The target is a DUF3298 domain-containing protein from Bacteroidales. Its binding site is a largely hydrophobic surface formed by a short helix, neighbouring strands and loops, with charged residues among them.

Target sequence: MNVPEQVKNEARPLIEQYGDSFDYLGNREGQEAYLFRFPDDATVGFPFLYLFKDGEAMEVTGPGVFDFIDLYTPGIEDADEVGVE

The binder is an antibody Fv, numbered sequentially along its heavy and light chains.

Starting sequence: VH: DVQLQESGPSLVKPSQTLSLTCSVTGDSITSGYWSWIRKFPGNRLEYMGFVYNDDISDYNPSLKSRISITRDTSKNQYYLDLNSVTTEDTATYYCANGSGSYWGQGTLVTVSA VL: DIVLTQSPATLSVTPGNSVSLSCRASQSISDFLHWYQQKSHESPRLLIKYTSILESGIPSRFSGSGSGTDFTLSINSVETEDFGMYFCQQVLGSNFTFGGGTKLEIK

Folding the sequences together gives this model.
């Protein structure tokens, strides 16, 4: 997977601590979403999401990320999204 | 199907702790995060904070020294405790789910001697 | 603190006309903005989530647009049931602040 360098720069502290691993969530209206993948044994609070649009990256974390992730279904435009129970 | 309902006192004396309960039906409070919001006289809304699980809560910085939001999953309830209240804490208090799709009806709490 | 400034504070409109309500953020919040309606004696009602996504059950005359710092709620052909307060809320991070509100009233 080709993660934009701008995303890697924003995620540098996590990459240095945990490794260079992301899940690609998809593209919505020109905005790509990359979810940082922590090792299975890491203690993690909230997800770390990286939004990439127009050559710029933005790190997003906090409780709202759980709901925001549900907007991204890889390559699928669908009114029926799988919700978090 | 999801319903939230606030309960607790409508009158609290200054310096006391304001304690409210939100009862949730139609969804489990282990799903997502759960918020408290209040509306002051004059139509100003203030986000107070949330609880996600027993180890994760966060609060509006202006309230952080005197607020606690907790939950009891066995009762499917979550709680607001606001310490050391003053008359400026008089407001309608709402509980809401994280996405903001479901709100309780609101409960007016008056802080008065 | 991210401050949301809503304008105008009050907007008078004749039913049938269209309006736009403004919300400006003190720093970029990407598309992390919700819009609510609150009528007298009611709880807030979510209209638009994440700038432009219409909440289920909300009439299609409501729409949202914007990004970064400048956001707009549009109501095409205002109906009498639309009068009341409108609030924006930023949902970036963990302290989800609200704007001061716009009152939509009959002209």
């Amino acid at each position: 997977m080709n993660v934009p360098e701008q995303v890697k720069n924003e995620a540098r502290p996590l990459i240095e601590q945990y490794g260079d691993s992301f899940d690609y969530l998809g593209n919505r209206e020109g905005q790509e979403a990359y979810l940082f993948r922590f090792p299975d044994d890491a203690t993690v609070g909230f997800p770390f999401l990286y939004l990439f649009k127009d050559g710029e990256a933005m790190e997003v974390t906090g409780p709202g990320v759980f709901d925001f992730i549900d907007l991204y279904t890889p390559g699928i435009e669908d009114a029926d999204e799988v919700g978090v129970e | 199907d999801v319903q939230l309902q606030e309960s607790g006192p409508s009158l609290v004396k200054p310096s006391q702790t304001l304690s409210l309960t939100c009862s949730v039906t139609g969804d489990s409070i282990t799903s997502g995060y759960w918020s408290w919001i209040r509306k002051f006289p004059g139509n100003r809304l203030e986000y107070m904070g949330f609880v996600y699980n027993d180890d994760i809560s966060d609060y509006n910085p202006s309230l952080k020294s005197r607020i606690s939001i907790t939950r009891d999953t066995s009762k499917n309830q979550y709680y607001l405790d606001l310490n050391s209240v003053t008359t400026e804490d008089t407001a309608t208090y709402y509980c809401a789910n994280g996405s903001g799709s479901y709100w309780g009806q609101g409960t007016l709490v008056t802080v008065s001697a | 603190d991210i401050v949301l400034t809503q304008s105008p504070a009050t907007l008078s409109v004749t039913p049938g006309n269209s309006v736009s309500l403004s919300c400006r953020a003190s720093q970029s919040i990407s598309d992390f903005l919700h819009w609510y309606q609150q009528k007298s004696h009611e709880s807030p009602r979510l209209l638009i989530k994440y700038t432009s996504i219409l909440e289920s059950g909300i009439p299609s005359r409501f729409s949202g647009s914007g990004s970064g710092t400048d956001f707009t709620l549009s109501i095409n052909s205002v109906e009498t049931e639309d009068f009341g307060m409108y609030f924006c809320q930023q949902v970036l991070g963990s302290n989800f602040t609200f704007g001061g509100g716009t009152k939509l009233e009959i002209k």

Every structure and binding outcome here comes from computation, with nothing measured. Each design is made from the parent sequence, the best so far, and replaces it only if predicted to bind more strongly.

## Design 1

Problem: Heavy Tyr33 rests on target Pro63 and Gly64, heavy Tyr52 on target Phe46 and Phe66, and light Phe32 on target Leu51, Val60 and Phe68. Heavy Ser99 grazes target Asp67. What follows from heavy Tyr33 to Glu, Tyr52 to Lys and Ser99 to Arg, with light Phe32 to Leu?

Solution: Predicted binding is much weaker, and no reliable pose emerges. Removing three rings, two in exchange for charges, probably suits this hydrophobic surface poorly.

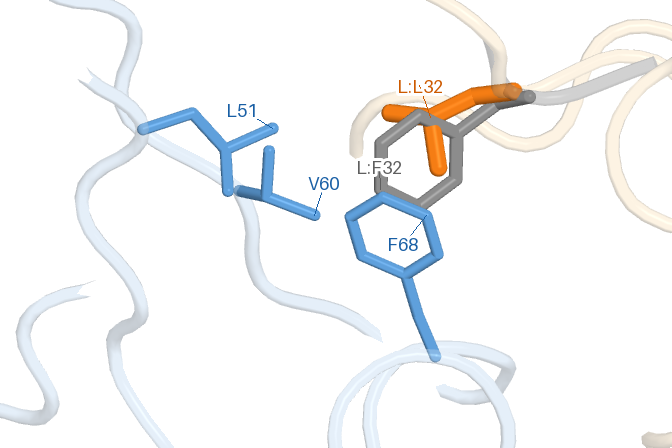
Light Phe32 to Leu beside target Leu51, Val60 and Phe68, with the old side chain gray, the new one orange and target residues blue. In every panel, a dashed line is a polar contact in that particular model; the text goes by what most predictions agree on, which may be fewer bonds.

## Design 2

Problem: Light Tyr50 lies against target Phe68 and Leu71 and hydrogen-bonds to the backbone of target Gly64 and Phe68. How does light Tyr50 to Asp fare alongside heavy Tyr33 to Val, over target Pro63?

Solution: The modelled interaction gets far weaker, leaving the pose uncertain. Both replacements offer less surface, and Asp may bring charge against nonpolar neighbours.

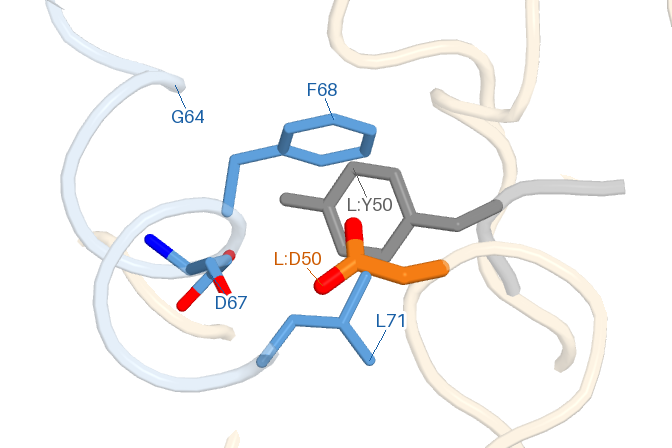
Light Tyr50 to Asp near target Gly64, Asp67, Phe68 and Leu71.

## Design 3

Problem: Heavy Tyr52 meets target Phe46 and Phe66, while light Ser30 touches target Met58. What do heavy Tyr52 to Gln and light Ser30 to His do?

Solution: Predicted binding is much weaker, with no dependable placement of the antibody. Lost ring packing is a plausible cause, though His may contribute.

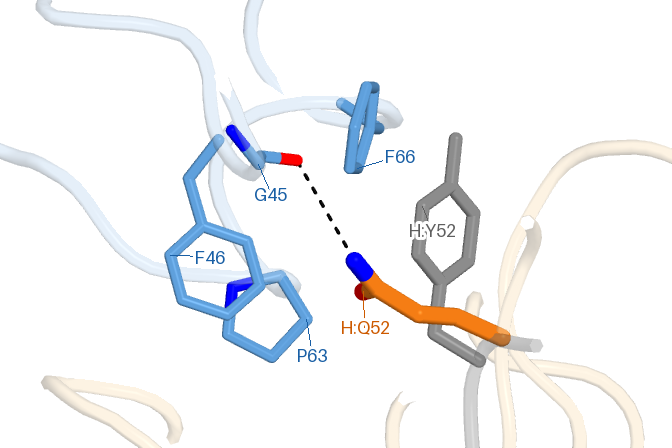
Heavy Tyr52 to Gln near target Phe46 and Phe66.

## Design 4

Problem: Heavy Ser31 has no steady contact, heavy Ile56 covers target Gly45 and Phe46, and light Phe32 and Tyr50 share target Phe68. What if heavy Ser31, heavy Ile56 and light Phe32 all change to Tyr, and light Tyr50 to Leu?

Solution: The modelled interaction gets much weaker. Without a trustworthy pose, the contacts cannot say which substitution is responsible.

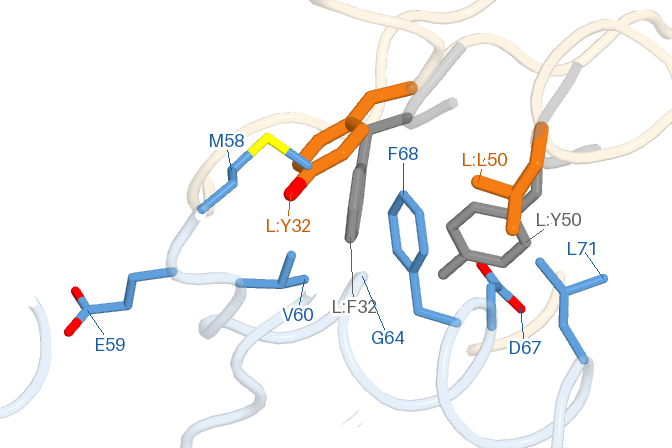
Light Phe32 to Tyr and Tyr50 to Leu near target Val60, Phe68 and Leu71.

## Design 5

Problem: At those same heavy positions, one free and one against target Gly45 and Phe46, what comes of Ser31 to Asn and Ile56 to Phe?

Solution: Predicted binding is about the same. Heavy Asn31 finds no lasting partner, heavy Phe56 only brushes target Phe46, and heavy Tyr33 leaves target Gly64. These contacts seem dispensable.

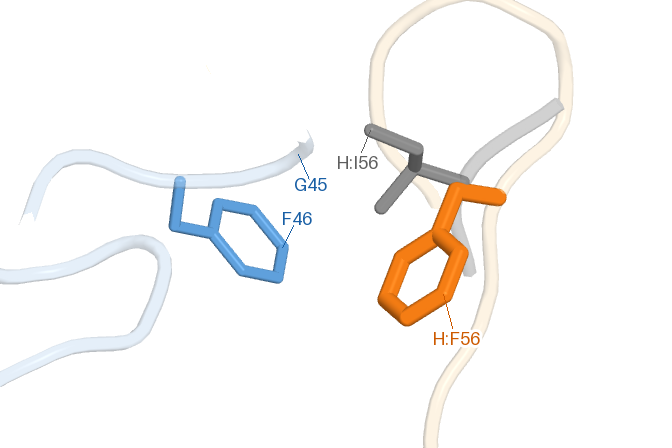
Heavy Ile56 to Phe beside target Gly45 and Phe46.

## Design 6

Problem: Light Ser28 grazes target Met58, light Leu92 covers target Met58 and Val60, and light Phe32 spans target Leu51, Val60 and Phe68. How do light Ser28 to Gly, Phe32 to Gly and Leu92 to Phe fare with heavy Ile56 to Met, beside target Phe46?

Solution: Predicted binding is weaker. Heavy Met56 keeps its predecessor's contacts and light Phe92 adds target Phe68, but light Gly32 hardly touches anything, and several neighbouring contacts vanish. The new ring probably cannot make up for the lost one.

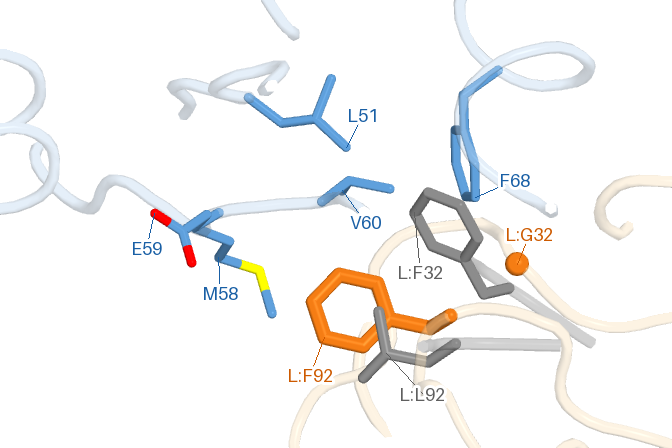
Light Leu92 to Phe and Phe32 to Gly near target Met58, Val60 and Phe68.

## Design 7

Problem: Light Ser94 just reaches target Pro63, and heavy Tyr52 sits against target Phe46 and Phe66. What happens with heavy Tyr52 to Phe and light Ser94 to Tyr?

Solution: The modelled interaction gets stronger, and this becomes the parent sequence. Heavy Phe52 keeps both partners, while light Tyr94 spreads across target Phe46, Thr61, Gly62 and Pro63. That added surface probably helps, although neither substitution is tested alone.

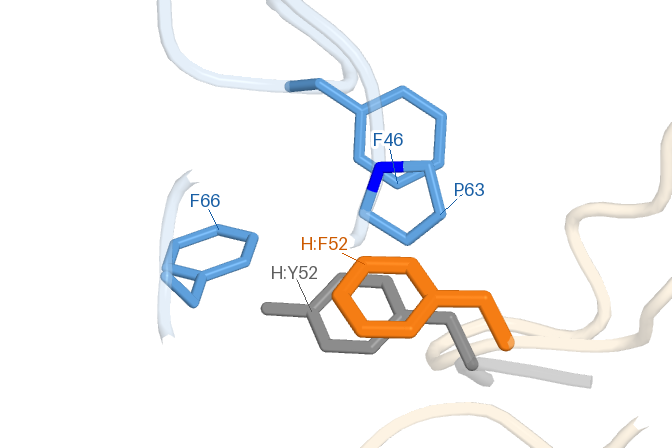
Heavy Tyr52 to Phe near target Phe46, Pro63 and Phe66.

## Design 8

Problem: Light Tyr50 now touches target Phe68 and Leu71, and light Ile53 shares the latter. What is the effect of light Tyr50 to Asn with Ile53 to Tyr?

Solution: Predicted binding is essentially unchanged. Light Asn50 keeps only target Leu71, light Tyr53 adds target Arg28, and light Asp31 loses its salt bridge to that arginine. Gains and losses may cancel.

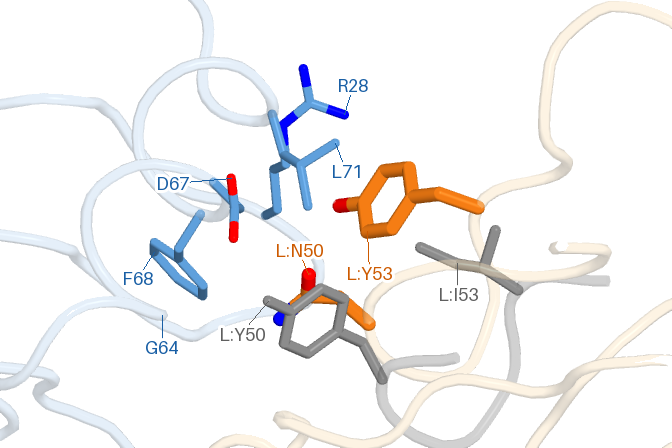
Light Tyr50 to Asn and Ile53 to Tyr near target Arg28, Phe68 and Leu71.

## Design 9

Problem: Light Asp31 pairs with target Arg28 and touches target Phe68, while light Tyr94 covers target Phe46 and Thr61 through Pro63. What do light Asp31 to Phe and Tyr94 to Asn bring?

Solution: The modelled interaction gets weaker. Light Phe31 meets target Glu29 instead, and light Asn94 only skims target Pro63. Losing the broad tyrosine contact is a likely cost, though the salt bridge also goes.

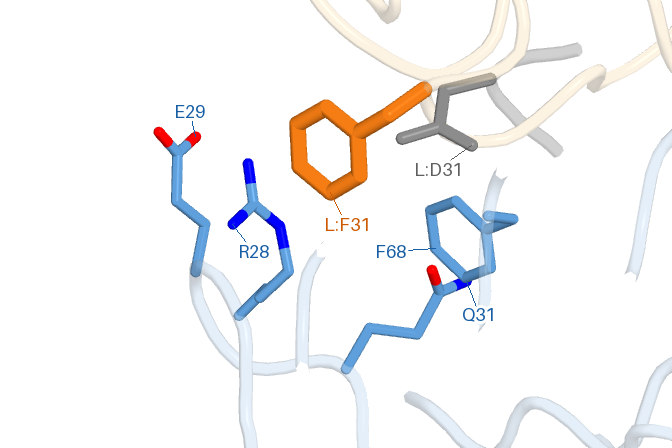
Light Asp31 to Phe near target Arg28, Glu29 and Phe68.

## Design 10

Problem: Heavy Ile56 touches target Phe46, and light Asp31 bridges to target Arg28. How about heavy Ile56 to Val with light Asp31 to Thr?

Solution: Predicted binding holds roughly steady. Heavy Val56 retains target Phe46, while light Thr31 merely grazes target Phe68. The salt bridge appears to matter little, perhaps because water competes for both charges.

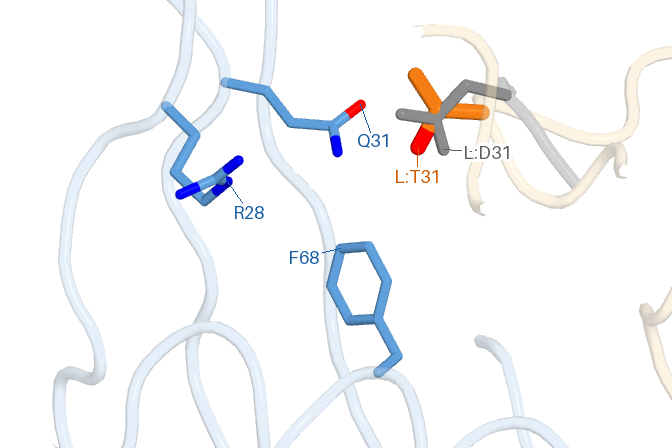
Light Asp31 to Thr near target Arg28, Gln31 and Phe68.

## Design 11

Problem: Heavy Phe52 and light Tyr94 both contact target Phe46. What results from heavy Phe52 to Tyr and light Tyr94 to Asn?

Solution: Predicted binding is weaker. Heavy Tyr52 keeps only target Phe66, light Asn94 scarcely reaches target Pro63, and the light Asp31 salt bridge disappears. Reduced cover of target Phe46 may explain the decline.

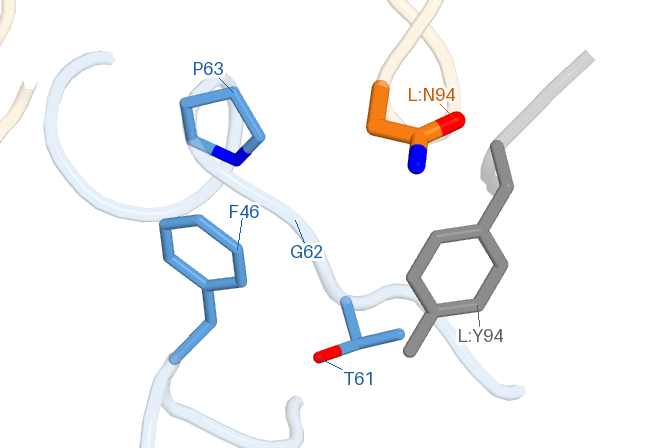
Light Tyr94 to Asn near target Phe46, Thr61, Gly62 and Pro63.

## Design 12

Problem: Heavy Phe50 lies on target Phe46 and Pro63, and light Asp31 on target Arg28 and Phe68. What if both change to Trp?

Solution: The modelled interaction stays much as it was. Heavy Trp50 keeps the same partners. Light Trp31 trades the salt bridge for packing against target Arg28, Glu29, Gln31 and Phe68, while light Phe32 loses target Leu51. Both positions seem to have room for large rings.

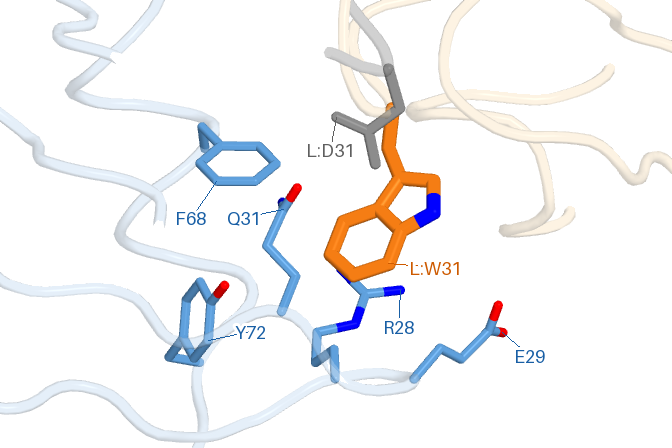
Light Asp31 to Trp near target Arg28, Glu29, Gln31 and Phe68.

## Design 13

Problem: Heavy Tyr33 rests on target Pro63, and light Tyr50 on target Phe68 and Leu71. What does changing both to Phe do?

Solution: Predicted binding is stronger, giving a new parent sequence. Both rings keep their partners, and light Phe50 adds target Asp67. Light Phe32 exchanges target Leu51 for Val65, and light Gly93 gains a backbone hydrogen bond to target Thr61, while light Ser30 and Asp31 lose polar contacts. Shedding the hydroxyls may let the interface settle more snugly.

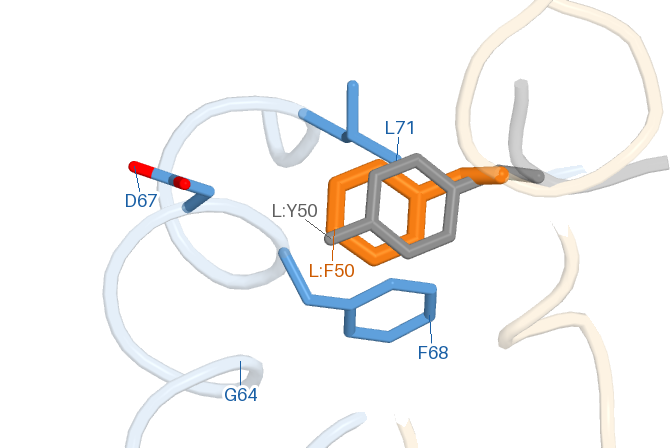
Light Tyr50 to Phe near target Asp67, Phe68 and Leu71.

## Design 14

Problem: In the light chain, Ser28 grazes and Ser30 touches target Met58, Ile53 meets target Leu71, and Leu92 meets target Val60. What follows from Ser28 to Ile, Ser30 to Gly, Ile53 to Val and Leu92 to Gly?

Solution: Predicted binding changes little. The glycines make only faint contact, but light Ile28 takes up target Met58, light Val53 keeps target Leu71, and light Phe32 gains target Leu49 and Leu51. Neighbours apparently compensate.

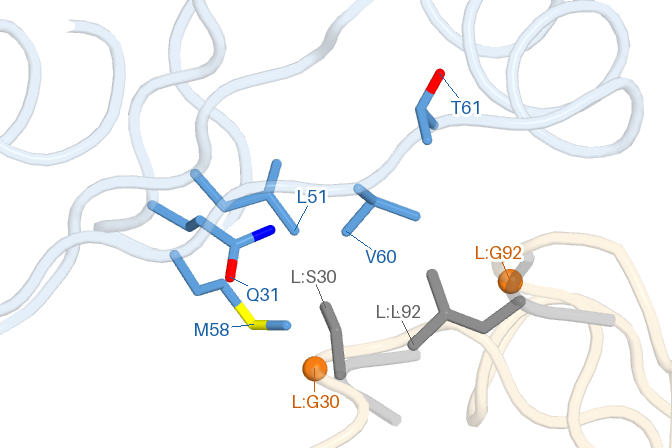
Light Leu92 to Gly and Ser30 to Gly near target Met58, Val60 and Thr61.

## Design 15

Problem: Heavy Phe50 and Ile56 share target Phe46, light Phe32 covers target Val60, Val65 and Phe68, and light Ser52 brushes target Arg28. How do heavy Phe50 to Ile and Ile56 to Ala fare with light Phe32 to Ser and Ser52 to Arg?

Solution: The modelled interaction gets far weaker. Both heavy positions let go of target Phe46, and light Ser32 retains only target Phe68. A new salt bridge from light Arg52 to target Glu29 seems unable to replace so much hydrophobic packing.

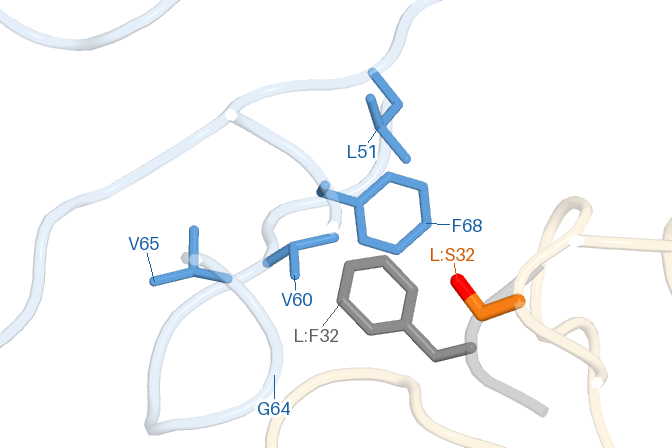
Light Phe32 to Ser near target Val60, Val65 and Phe68.

## Design 16

Problem: Heavy Phe33 sits on target Pro63, and light Phe50 on target Asp67, Phe68 and Leu71. What comes of heavy Phe33 to Leu with light Phe50 to Asn?

Solution: Predicted binding is much weaker, and the pose is unresolved. Light Asn50 is tolerated in design 8, which casts suspicion on heavy Leu33, although that design has a possibly compensating light Tyr53.

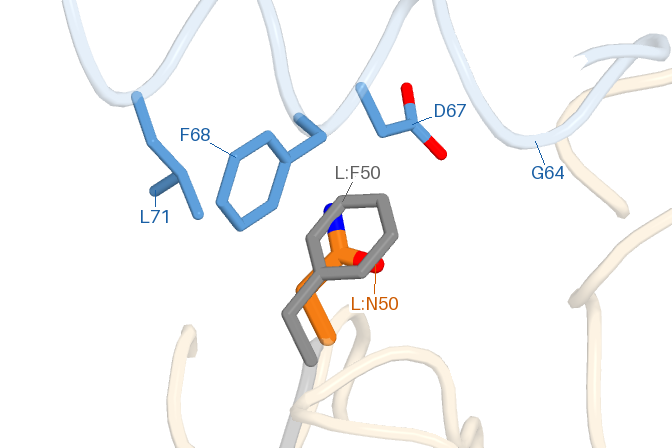
Light Phe50 to Asn near target Asp67, Phe68 and Leu71.

## Design 17

Problem: Heavy Phe52 touches target Phe46 and Phe66, and light Tyr94 spans target Phe46 and Thr61 through Pro63. What about heavy Phe52 to Lys and light Tyr94 to Asn?

Solution: The modelled interaction gets weaker. Heavy Lys52 hydrogen-bonds to the backbone of target Gly45, but both new residues pack only against target Phe46. The hydrogen bond probably cannot repay the loss of two rings.

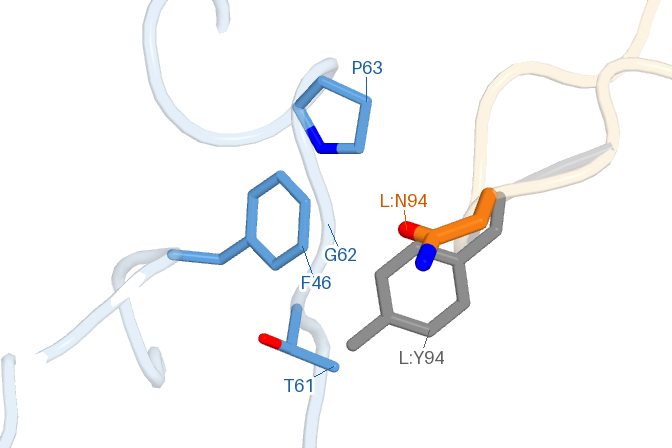
Light Tyr94 to Asn beside target Phe46, Thr61, Gly62 and Pro63.

## Design 18

Problem: Heavy Gly32 has no steady partner, heavy Phe33 touches target Pro63, light Ser30 touches target Met58, and light Asp31 skims target Arg28, Gln31 and Phe68. What happens with heavy Gly32 to Arg and Phe33 to Tyr, plus light Ser30 to Pro and Asp31 to Phe?

Solution: Predicted binding is stronger, and all four substitutions are kept. Heavy Arg32 lies against target Phe66 and forms a salt bridge with target Asp70, while heavy Tyr33 adds a hydrogen bond to target Asp67. Light Pro30 adds target Leu51, and light Phe31 spreads over target Arg28, Glu29, Gln31, Leu51 and Phe68. The wider footprint probably outweighs contacts lost at target Thr61, but no single substitution can be credited.

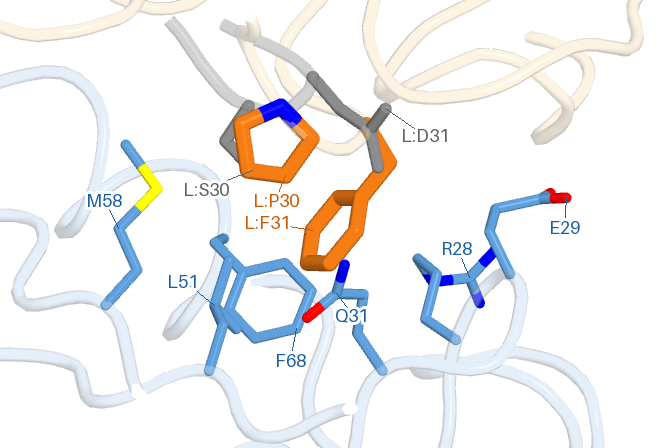
Light Asp31 to Phe and Ser30 to Pro near target Arg28, Leu51, Met58 and Phe68.

## What the target wants

Design 18 is the best overall, with far stronger predicted binding than the start.

Final sequence: VH: DVQLQESGPSLVKPSQTLSLTCSVTGDSITSRYWSWIRKFPGNRLEYMGFVFNDDISDYNPSLKSRISITRDTSKNQYYLDLNSVTTEDTATYYCANGSGSYWGQGTLVTVSA VL: DIVLTQSPATLSVTPGNSVSLSCRASQSIPFFLHWYQQKSHESPRLLIKFTSILESGIPSRFSGSGSGTDFTLSINSVETEDFGMYFCQQVLGYNFTFGGGTKLEIK

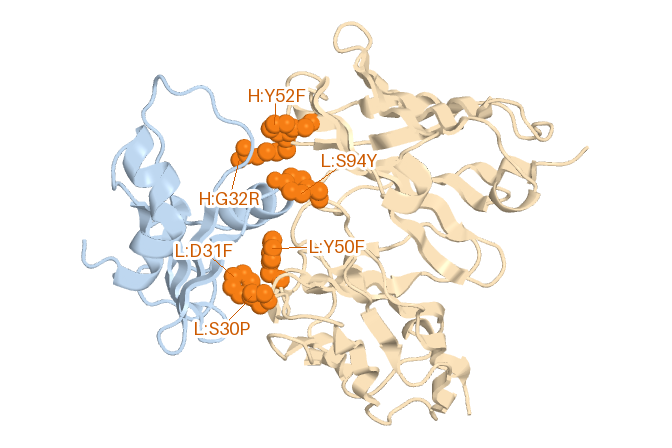
The final complex, with the target pale blue, the binder pale orange and side chains that differ from the start as orange spheres.

The predictions favor aromatic rings over the hydrophobic centre. Heavy Tyr33, Phe50 and Phe52 and light Tyr94 and Phe96 together cover target Phe46, Pro63 and Phe66. Light Phe31, Phe32 and Phe50 cover the patch around target Val60, Phe68 and Leu71. Polar partners appear useful alongside that packing, as with heavy Arg32 at target Asp70 and the heavy Tyr33 hydroxyl at target Asp67.

Heavy position 56 and light positions 31 and 53 accept varied side chains. The predictions argue against giving up the rings at heavy 33 and 52 or light 32 and 94: every design that does so has weaker predicted binding, though always with other substitutions present.